A minibinder against a bacterial ubiquitin-like domain-containing protein

Target sequence: MNQHQHDSQNKMHLTILVDGIPKEEDFVSNLKVEEVIKMLLPPGEKQNWEKYILSDRENKLDTSKSLEDNGVKENDVLSLTQKDGGGGHLDF

Starting minibinder, 67 residues: MSRKMRQFLLILRAARRNIRRMRRAAAAGEGITPEEVEAQRRSDARLLRRWGRRNGLSPEVVEEIMQ

Modelled complex:
């Protein structure tokens, strides 16, 4: 048996809205929100993770805290949005 | 309205907005086919039904809202 102790991490199932497209994802509960954002971005955009926020309907999540420390629960719905990508002064 | 119902409606509204965008793009010949729009609509419906079941929403209420 090659059993190791790596199964101790708890996962939560979430629905993430990315550009209005709902996507189901599993994340380790103690994963920092910063890392969650990086995981949701395509490879060429991961370095720009600071441009994004992950929020539940009314609250931005603190990126320095984990999903569970932000109070995220199993089956919650979160949105990934850019901070200033669609700001009012950028209407061109 | 319960927290779970608010979350269900958030998914539904986002999915409907995206379907409307895809239909406009398909009608304008912008690289989306009608088949792709229908596939996305079916995928969204499956996700919403599954989500509702996992979160204890009445299947009858879910179907009524999704009409």
């Amino acid at each position: 048996m090659n059993q190791h102790q790596h199964d101790s991490q708890n996962k939560m199932h979430l629905t993430i809205l990315v550009d209005g497209i709902p996507k189901e994802e599993d994340f380790v509960s103690n994963l920092k929100v910063e890392e969650v954002i990086k995981m949701l971005l395509p490879p060429g955009e991961k370095q720009n993770w600071e441009k994004y926020i992950l929020s539940d309907r009314e609250n931005k999540l603190d990126t320095s805290k984990s999903l569970e420390d932000n109070g995220v629960k199993e089956n919650d719905v979160l949105s990934l949005t850019q901070k200033d990508g669609g700001g009012g002064h950028l209407d061109f | 309205m319960s927290r779970k119902m608010r979350q269900f409606l958030l998914i539904l509204r986002a999915a409907r907005r995206n379907i409307r965008r895809m239909r406009r793009a398909a009608a304008a010949g912008e690289g989306i086919t009608p088949e792709e729009v229908e596939a996305q609509r079916r995928s969204d419906a499956r996700l919403l039904r599954r989500w509702g079941r996992r979160n204890g929403l009445s299947p009858e209420v879910v179907e009524e809202i999704m009409q």

The site on the target comprised the strand residues His13, Thr15, Leu17, Ile21 to Glu24, Val77 and Ser79, together with the loop residues Gly20, Asp56, Arg57, Asn75 and Asp76. The binder faced it with two helices, the first bearing positions 3 to 18 of the interface and the second positions 40 to 55. Every structure and binding outcome described here was computed, and none was measured. Each mutant carried one swap and was compared with the working design, the best sequence up to that point.

The first mutant changed the binder's asparagine 55 to aspartate. In the model, binding moved sharply downward. Asn55, on the second helix, had rested against the target's Asn75, whereas the aspartate mutant could not be placed with confidence. The two side chains are similar in shape, so the new charge or the loss of the amide's hydrogen-bond donor may have been responsible.

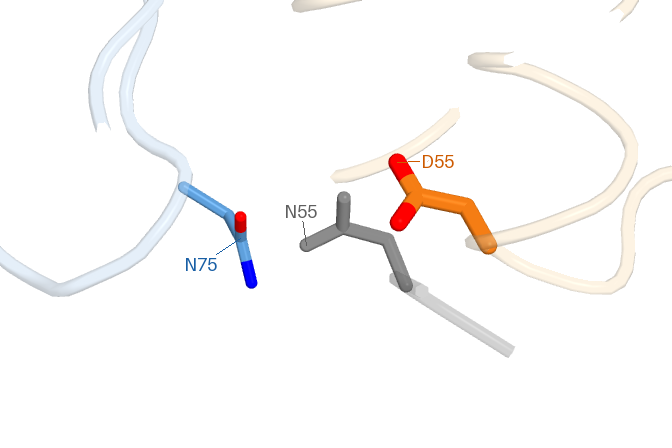
Asparagine 55 to aspartate beside the target's Asn75, with the old side chain in gray, the new one in orange and target residues in blue. In every panel, a dashed line is a polar contact in that particular model; the discussion ignores those that don't recur across predictions.

Changing asparagine 55 to serine was predicted to reduce affinity greatly. The contact with the target's Asn75 again gave way to an uncertain pose. Since serine is neutral, charge could not account for both results, and the full amide side chain seemed to matter. Asn55 stayed.

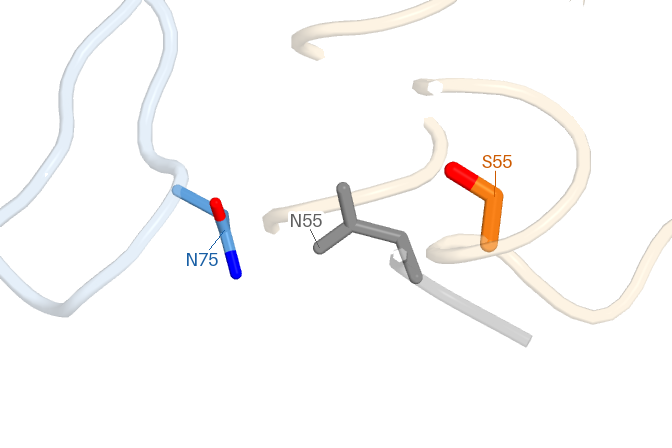
Asparagine 55 to serine, laid onto the earlier design's pose, with the target's Asn75.

Swapping isoleucine 11 to leucine, on the first helix, weakened the modelled interaction. Isoleucine had lain against the target's Thr15, Pro22 and Val77. Leucine kept Thr15 and Val77 but traded Pro22 for Leu17, and the binder's Arg6 no longer sat near the target's Arg57. These isomers differ in where they branch, which suggested that the patch was sensitive to shape as well as hydrophobicity.

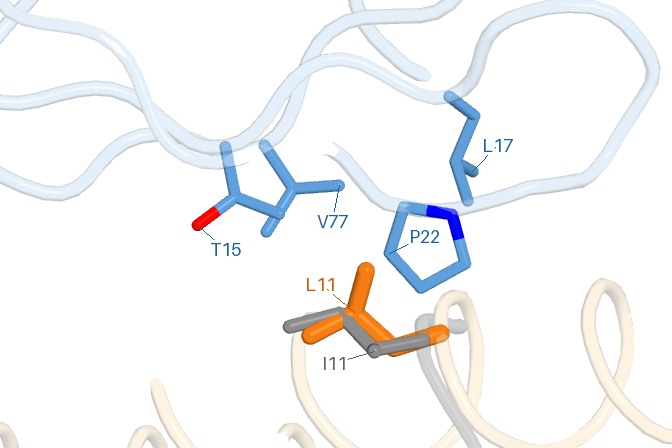
Isoleucine 11 to leucine among the target's Thr15, Leu17, Pro22 and Val77.

Against the working design, the alanine 14 to isoleucine mutant ranked far lower for predicted binding. The methyl group of Ala14, on the first helix, had met the target's Leu17 and Gly20, and no reliable complex emerged with isoleucine. A glycine lets a partner approach the backbone closely, probably leaving little room here for a branched side chain.

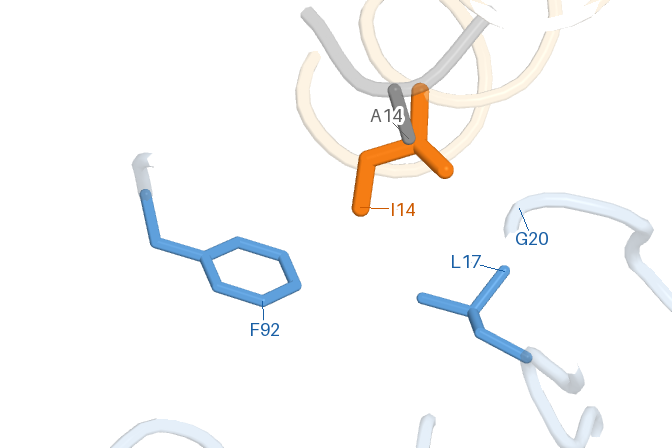
Alanine 14 to isoleucine with the target's Leu17, Gly20 and Phe92.

With methionine 1 changed to proline, computed binding roughly paralleled that of the working design. Neither residue, in the loop at the binder's amino terminus, touched the target consistently, so there was apparently little to gain or lose. Methionine was retained.

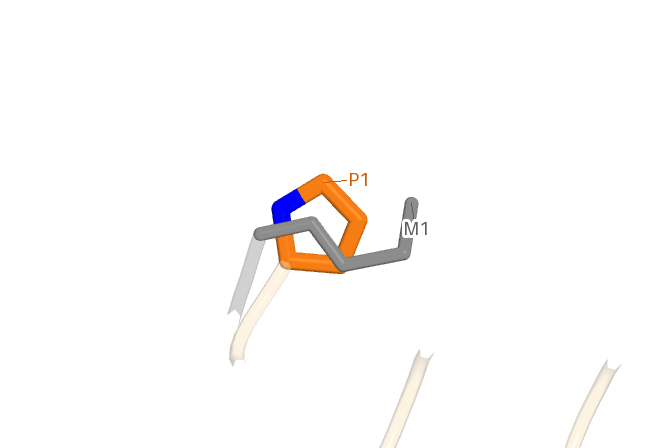
Methionine 1 to proline, with no target residue close enough to be drawn.

After the swap of arginine 54 to phenylalanine, predicted binding moved downward. Arg54, on the second helix, had leaned against the target's His13. An aromatic ring can in principle stack with histidine, but this mutant's position on the target was uncertain. The flexibility or polar tip of arginine may have suited this edge of the site better.

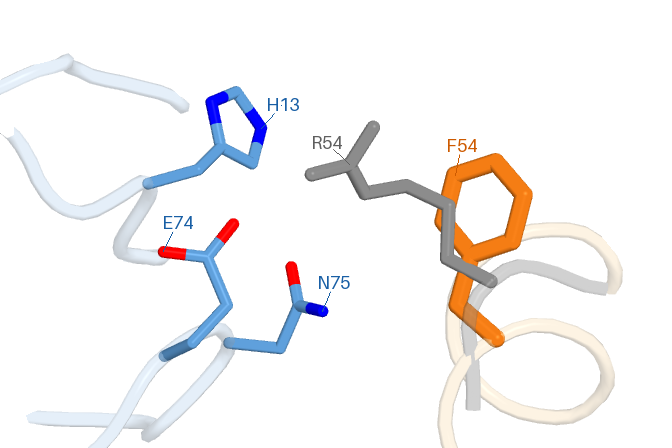
Arginine 54 to phenylalanine near the target's His13, Glu74 and Asn75.

Changing arginine 6 to alanine was predicted to enhance affinity. On the first helix, Arg6 had held a positive charge close to the target's Arg57, while alanine only grazed that residue. Relief of repulsion was the likely explanation, perhaps helped by alanine's preference for helices. This mutant became the working design.

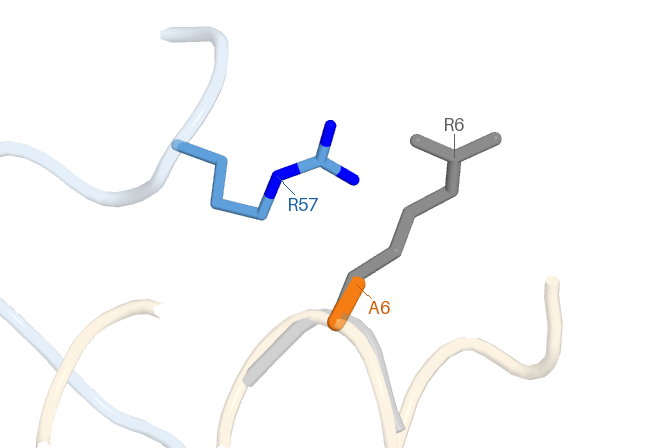
Arginine 6 to alanine opposite the target's Arg57.

The swap of isoleucine 11 to lysine severely weakened the computed interaction. In the new working design, Ile11 nestled among the target's Thr15, Leu17, Pro22 and Val77, but with lysine the model found no dependable arrangement. Burying a charge costs the water around it, and this largely nonpolar patch presumably offered nothing in return.

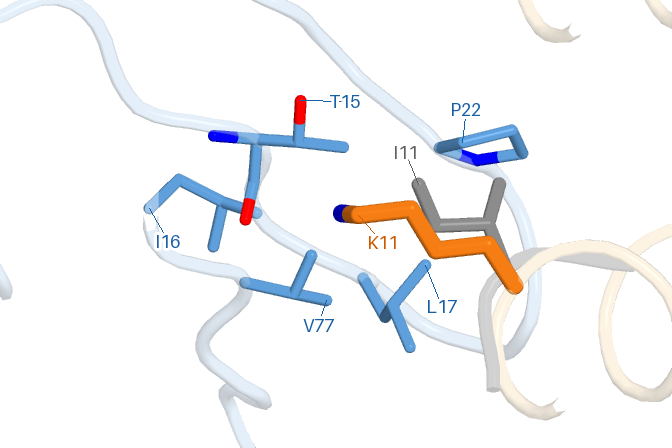
Isoleucine 11 to lysine, laid onto the earlier design's pose, with the target's Thr15, Ile16, Leu17, Pro22 and Val77.

The glutamine 7 to asparagine mutant ranked about level with the working design in predicted binding. Both amides, on the first helix, touched the target's Val77. The shorter one also formed a hydrogen bond to the target's Arg57, and the binder's Leu10 came against Val77. The added contacts brought no evident advantage, and Gln7 remained.

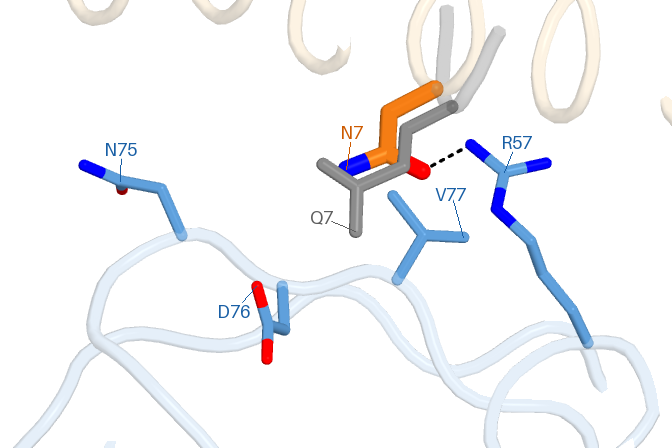
Glutamine 7 to asparagine with the target's Arg57, Asn75, Asp76 and Val77.

With alanine 15 changed to tyrosine, the binder underperformed the working design in modelled binding. Ala15, on the first helix, had only brushed the target's Gly20 and Pro22. Tyrosine settled against Pro22, and the binder's Ala14 shifted from Gly20 to Pro22, but its Leu47 lost both Pro22 and Glu24. The ring seemed to gain its contact at the expense of the second helix.

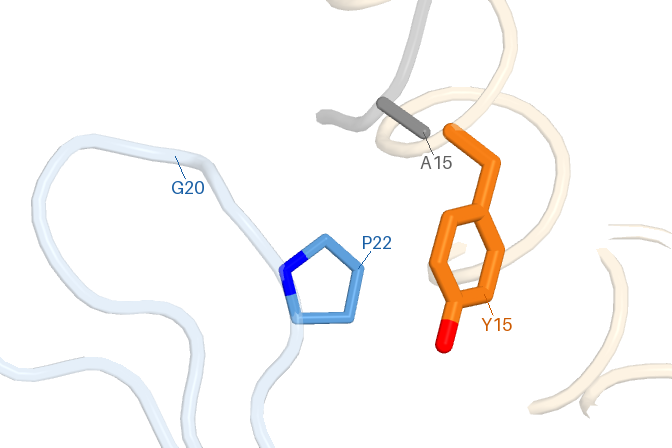
Alanine 15 to tyrosine beside the target's Gly20 and Pro22.

When leucine 47 was changed to lysine, predicted binding fell steeply. Leu47 had anchored the second helix against the target's Pro22 and Glu24, and the lysine mutant had no trustworthy pose. Although a nearby glutamate might seem to invite a positive charge, nonpolar contact with the proline ring and the glutamate's carbon stem was probably more valuable.

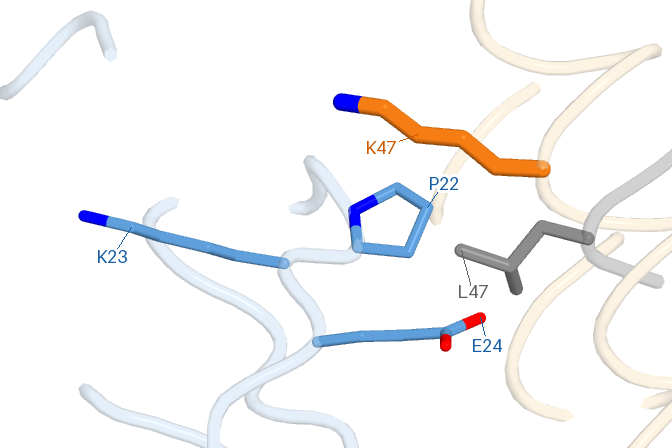
Leucine 47 to lysine with the target's Pro22, Lys23 and Glu24.

Swapping leucine 47 to asparagine was predicted to reduce affinity by a wide margin. The packing against the target's Pro22 and Glu24 was again replaced by a doubtful complex. Asparagine resembles leucine in outline but is polar, so the two swaps together pointed to a need for a hydrophobic side chain.

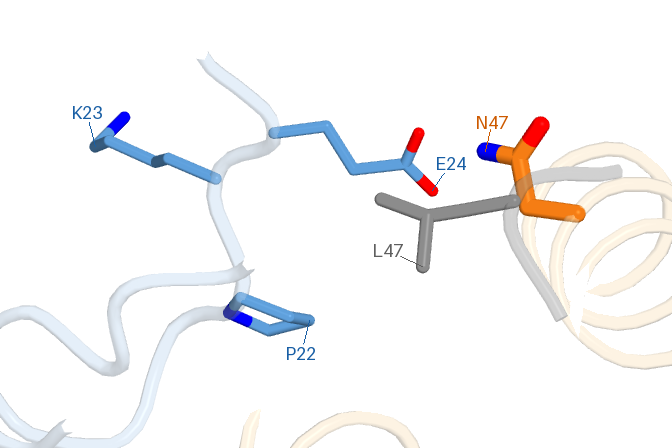
Leucine 47 to asparagine with the target's Pro22, Lys23 and Glu24.

Changing isoleucine 11 to phenylalanine greatly weakened the predicted interaction. Isoleucine had fitted among the target's Thr15, Leu17, Pro22 and Val77, whereas the aromatic mutant could not be positioned reliably. The ring was probably too bulky. Taken with leucine and lysine, it implied that this position needed a compact, nonpolar side chain of a particular shape.

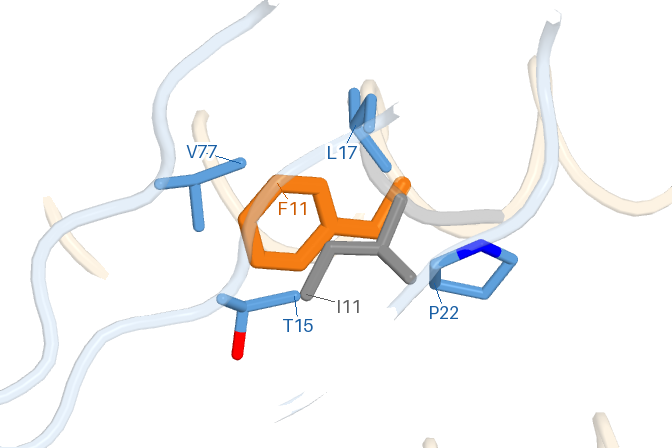
Isoleucine 11 to phenylalanine, laid onto the earlier design's pose, with the target's Thr15, Leu17, Pro22 and Val77.

Set beside the working design, the alanine 15 to leucine mutant ranked much lower for computed binding. Leucine turned alanine's glancing approach into firm contact with the target's Pro22, while the binder's Leu47 lost the target's Glu24. As with tyrosine, added bulk appeared to disturb the neighboring helix. The contacts did not explain why leucine fared worse than the larger tyrosine.

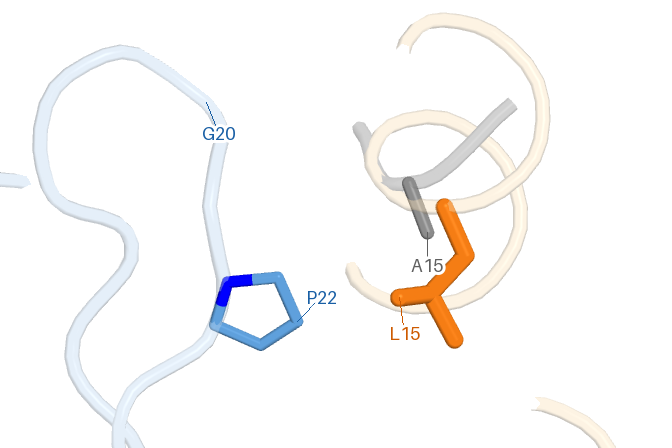
Alanine 15 to leucine beside the target's Gly20 and Pro22.

With leucine 47 changed to isoleucine, predicted binding far outperformed that of the working design. Isoleucine met the same target residues, Pro22 and Glu24. Elsewhere, the binder's Leu10 reached the target's Val77 and its Gln40 reached Ile21, while its Ala14 left Gly20 and its Trp51 lost a hydrogen bond to Thr15. Branching nearer the backbone may have seated the helices better, though these mixed changes did not clearly account for so large a gain. The working design now carried Ala6 and Ile47.

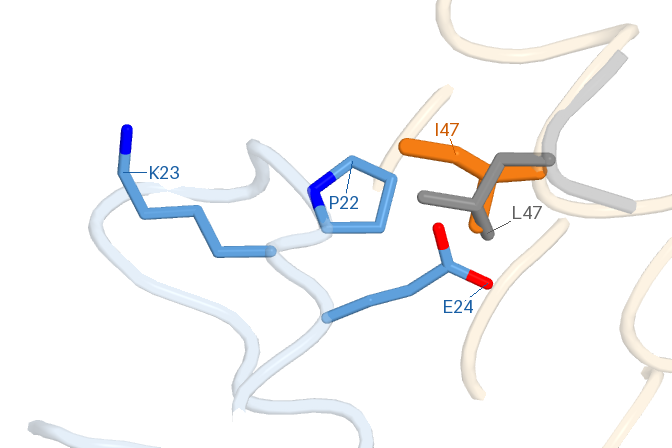
Leucine 47 to isoleucine with the target's Pro22, Lys23 and Glu24.

Following the swap of alanine 14 to leucine, modelled binding moved far downward. Ala14 had been touching the target's Leu17, and the leucine mutant yielded no convincing pose. This echoed the isoleucine result at the same position, suggesting that the gap was too narrow for either branching pattern.

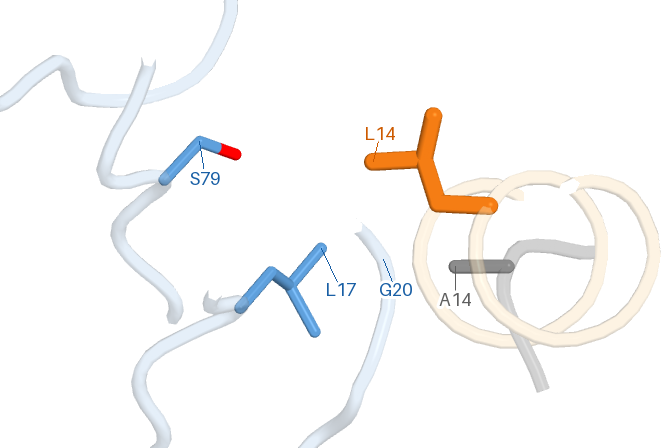
Alanine 14 to leucine with the target's Leu17, Gly20 and Ser79.

Changing glutamine 7 to arginine was predicted to reduce affinity substantially. In this working design, glutamine made a hydrogen bond to the target's Asp76 and touched Val77. Arginine kept Val77 and formed a salt bridge with the target's Asp56, but gave up the Asp76 bond and lay against Arg57. Crowding positive charges together may have outweighed the salt bridge, consistent with the result at position 6 and the tolerance of neutral asparagine here.

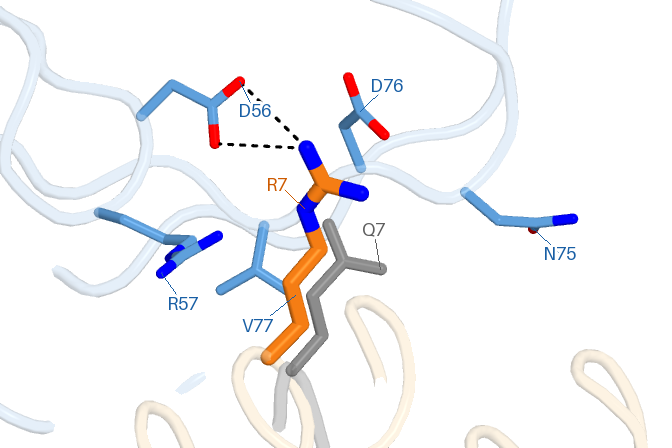
Glutamine 7 to arginine with the target's Asp56, Arg57, Asn75, Asp76 and Val77.

The swap of arginine 50 to lysine, on the second helix, weakened the computed interaction. Both residues formed a salt bridge with the target's Glu24, and lysine also lay along its side chain. Charge alone was therefore not the whole explanation. Arginine's flat guanidinium group can engage both oxygens of a carboxylate, which may have given the better pairing.

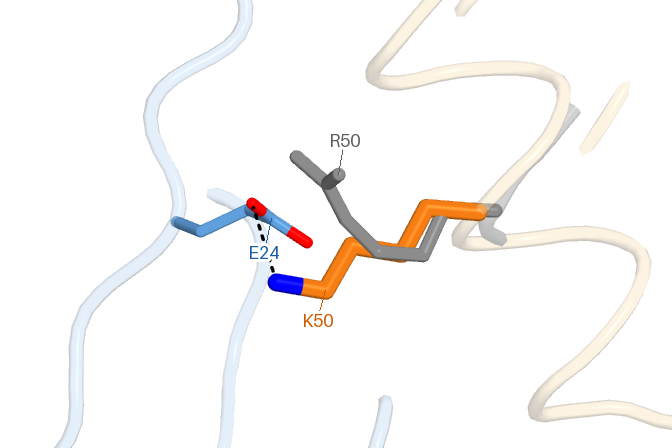
Arginine 50 to lysine opposite the target's Glu24.

Compared with the working design, the tryptophan 51 to histidine mutant ranked higher for predicted binding. Trp51, on the second helix, had touched the target's Val77 and hydrogen-bonded to the backbone of Asn75. Histidine bonded instead to the target's Thr15. The binder's Ala14 regained Gly20 and its Ile47 reached Lys23, while its Asn18, Gln40 and Arg54 lost the target's Gly20, Ile21 and His13, respectively. The smaller polar ring may have let the binder settle more favorably on the strands, and the swap was kept.

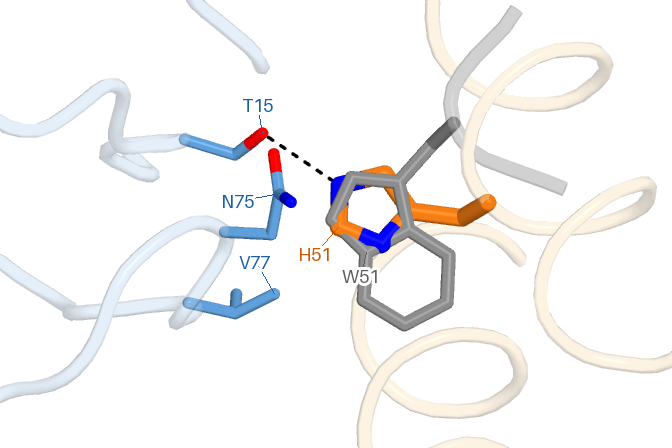
Tryptophan 51 to histidine with the target's Thr15, Asn75 and Val77.

This mutant was the best design overall, combining arginine 6 to alanine, leucine 47 to isoleucine and tryptophan 51 to histidine. Its predicted binding ranked far above that of the starting design, and its interface was modelled with confidence.

Final sequence: MSRKMAQFLLILRAARRNIRRMRRAAAAGEGITPEEVEAQRRSDARILRRHGRRNGLSPEVVEEIMQ

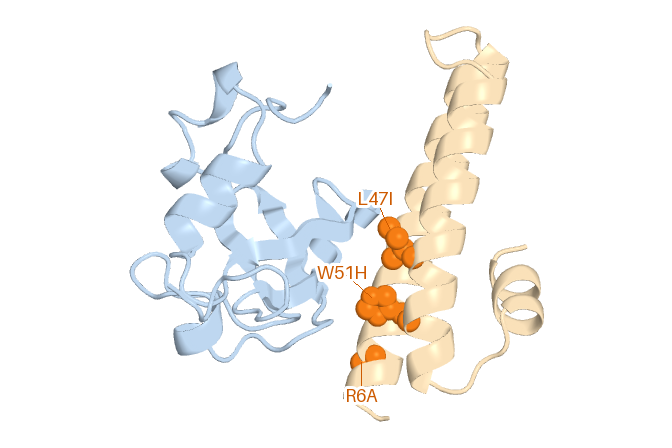
The whole final complex, with the target in pale blue, the binder in pale orange and the side chains that differ from the start as orange spheres.

At the center of this site, the predictions favored closely fitted nonpolar side chains. The binder's Ile11 covered the target's Thr15, Pro22 and Val77, and its Ile47 covered Pro22, Lys23 and Glu24. Isoleucine was preferred to leucine at both positions. Alanine was favored at binder position 14, against the target's Leu17 and Gly20, and at position 15, where larger residues appeared to interfere with the second helix.

Around that center, the predictions favored specific polar partners on the binder: histidine at 51 for the target's Thr15, arginine at 50 for Glu24, and a neutral amide at 7 near Asp76 and Val77. Arginine at 54 and asparagine at 55, toward the target's Asn75, were preferred to the replacements tried, as was alanine to arginine at 6, facing Arg57. The final model also paired the binder's Arg3 with the target's Asp56 and Asp76, and its Arg46 with Glu24, although neither position was tested.

The predictions disfavored positive charge at binder positions 6 and 7, lysine or an aromatic ring at 11, polar side chains at 47, and added bulk at 14 or 15. A new contact or salt bridge was no assurance of better predicted binding, and the favored swaps were ones that removed a like charge or adjusted the size and shape of a residue already at the interface.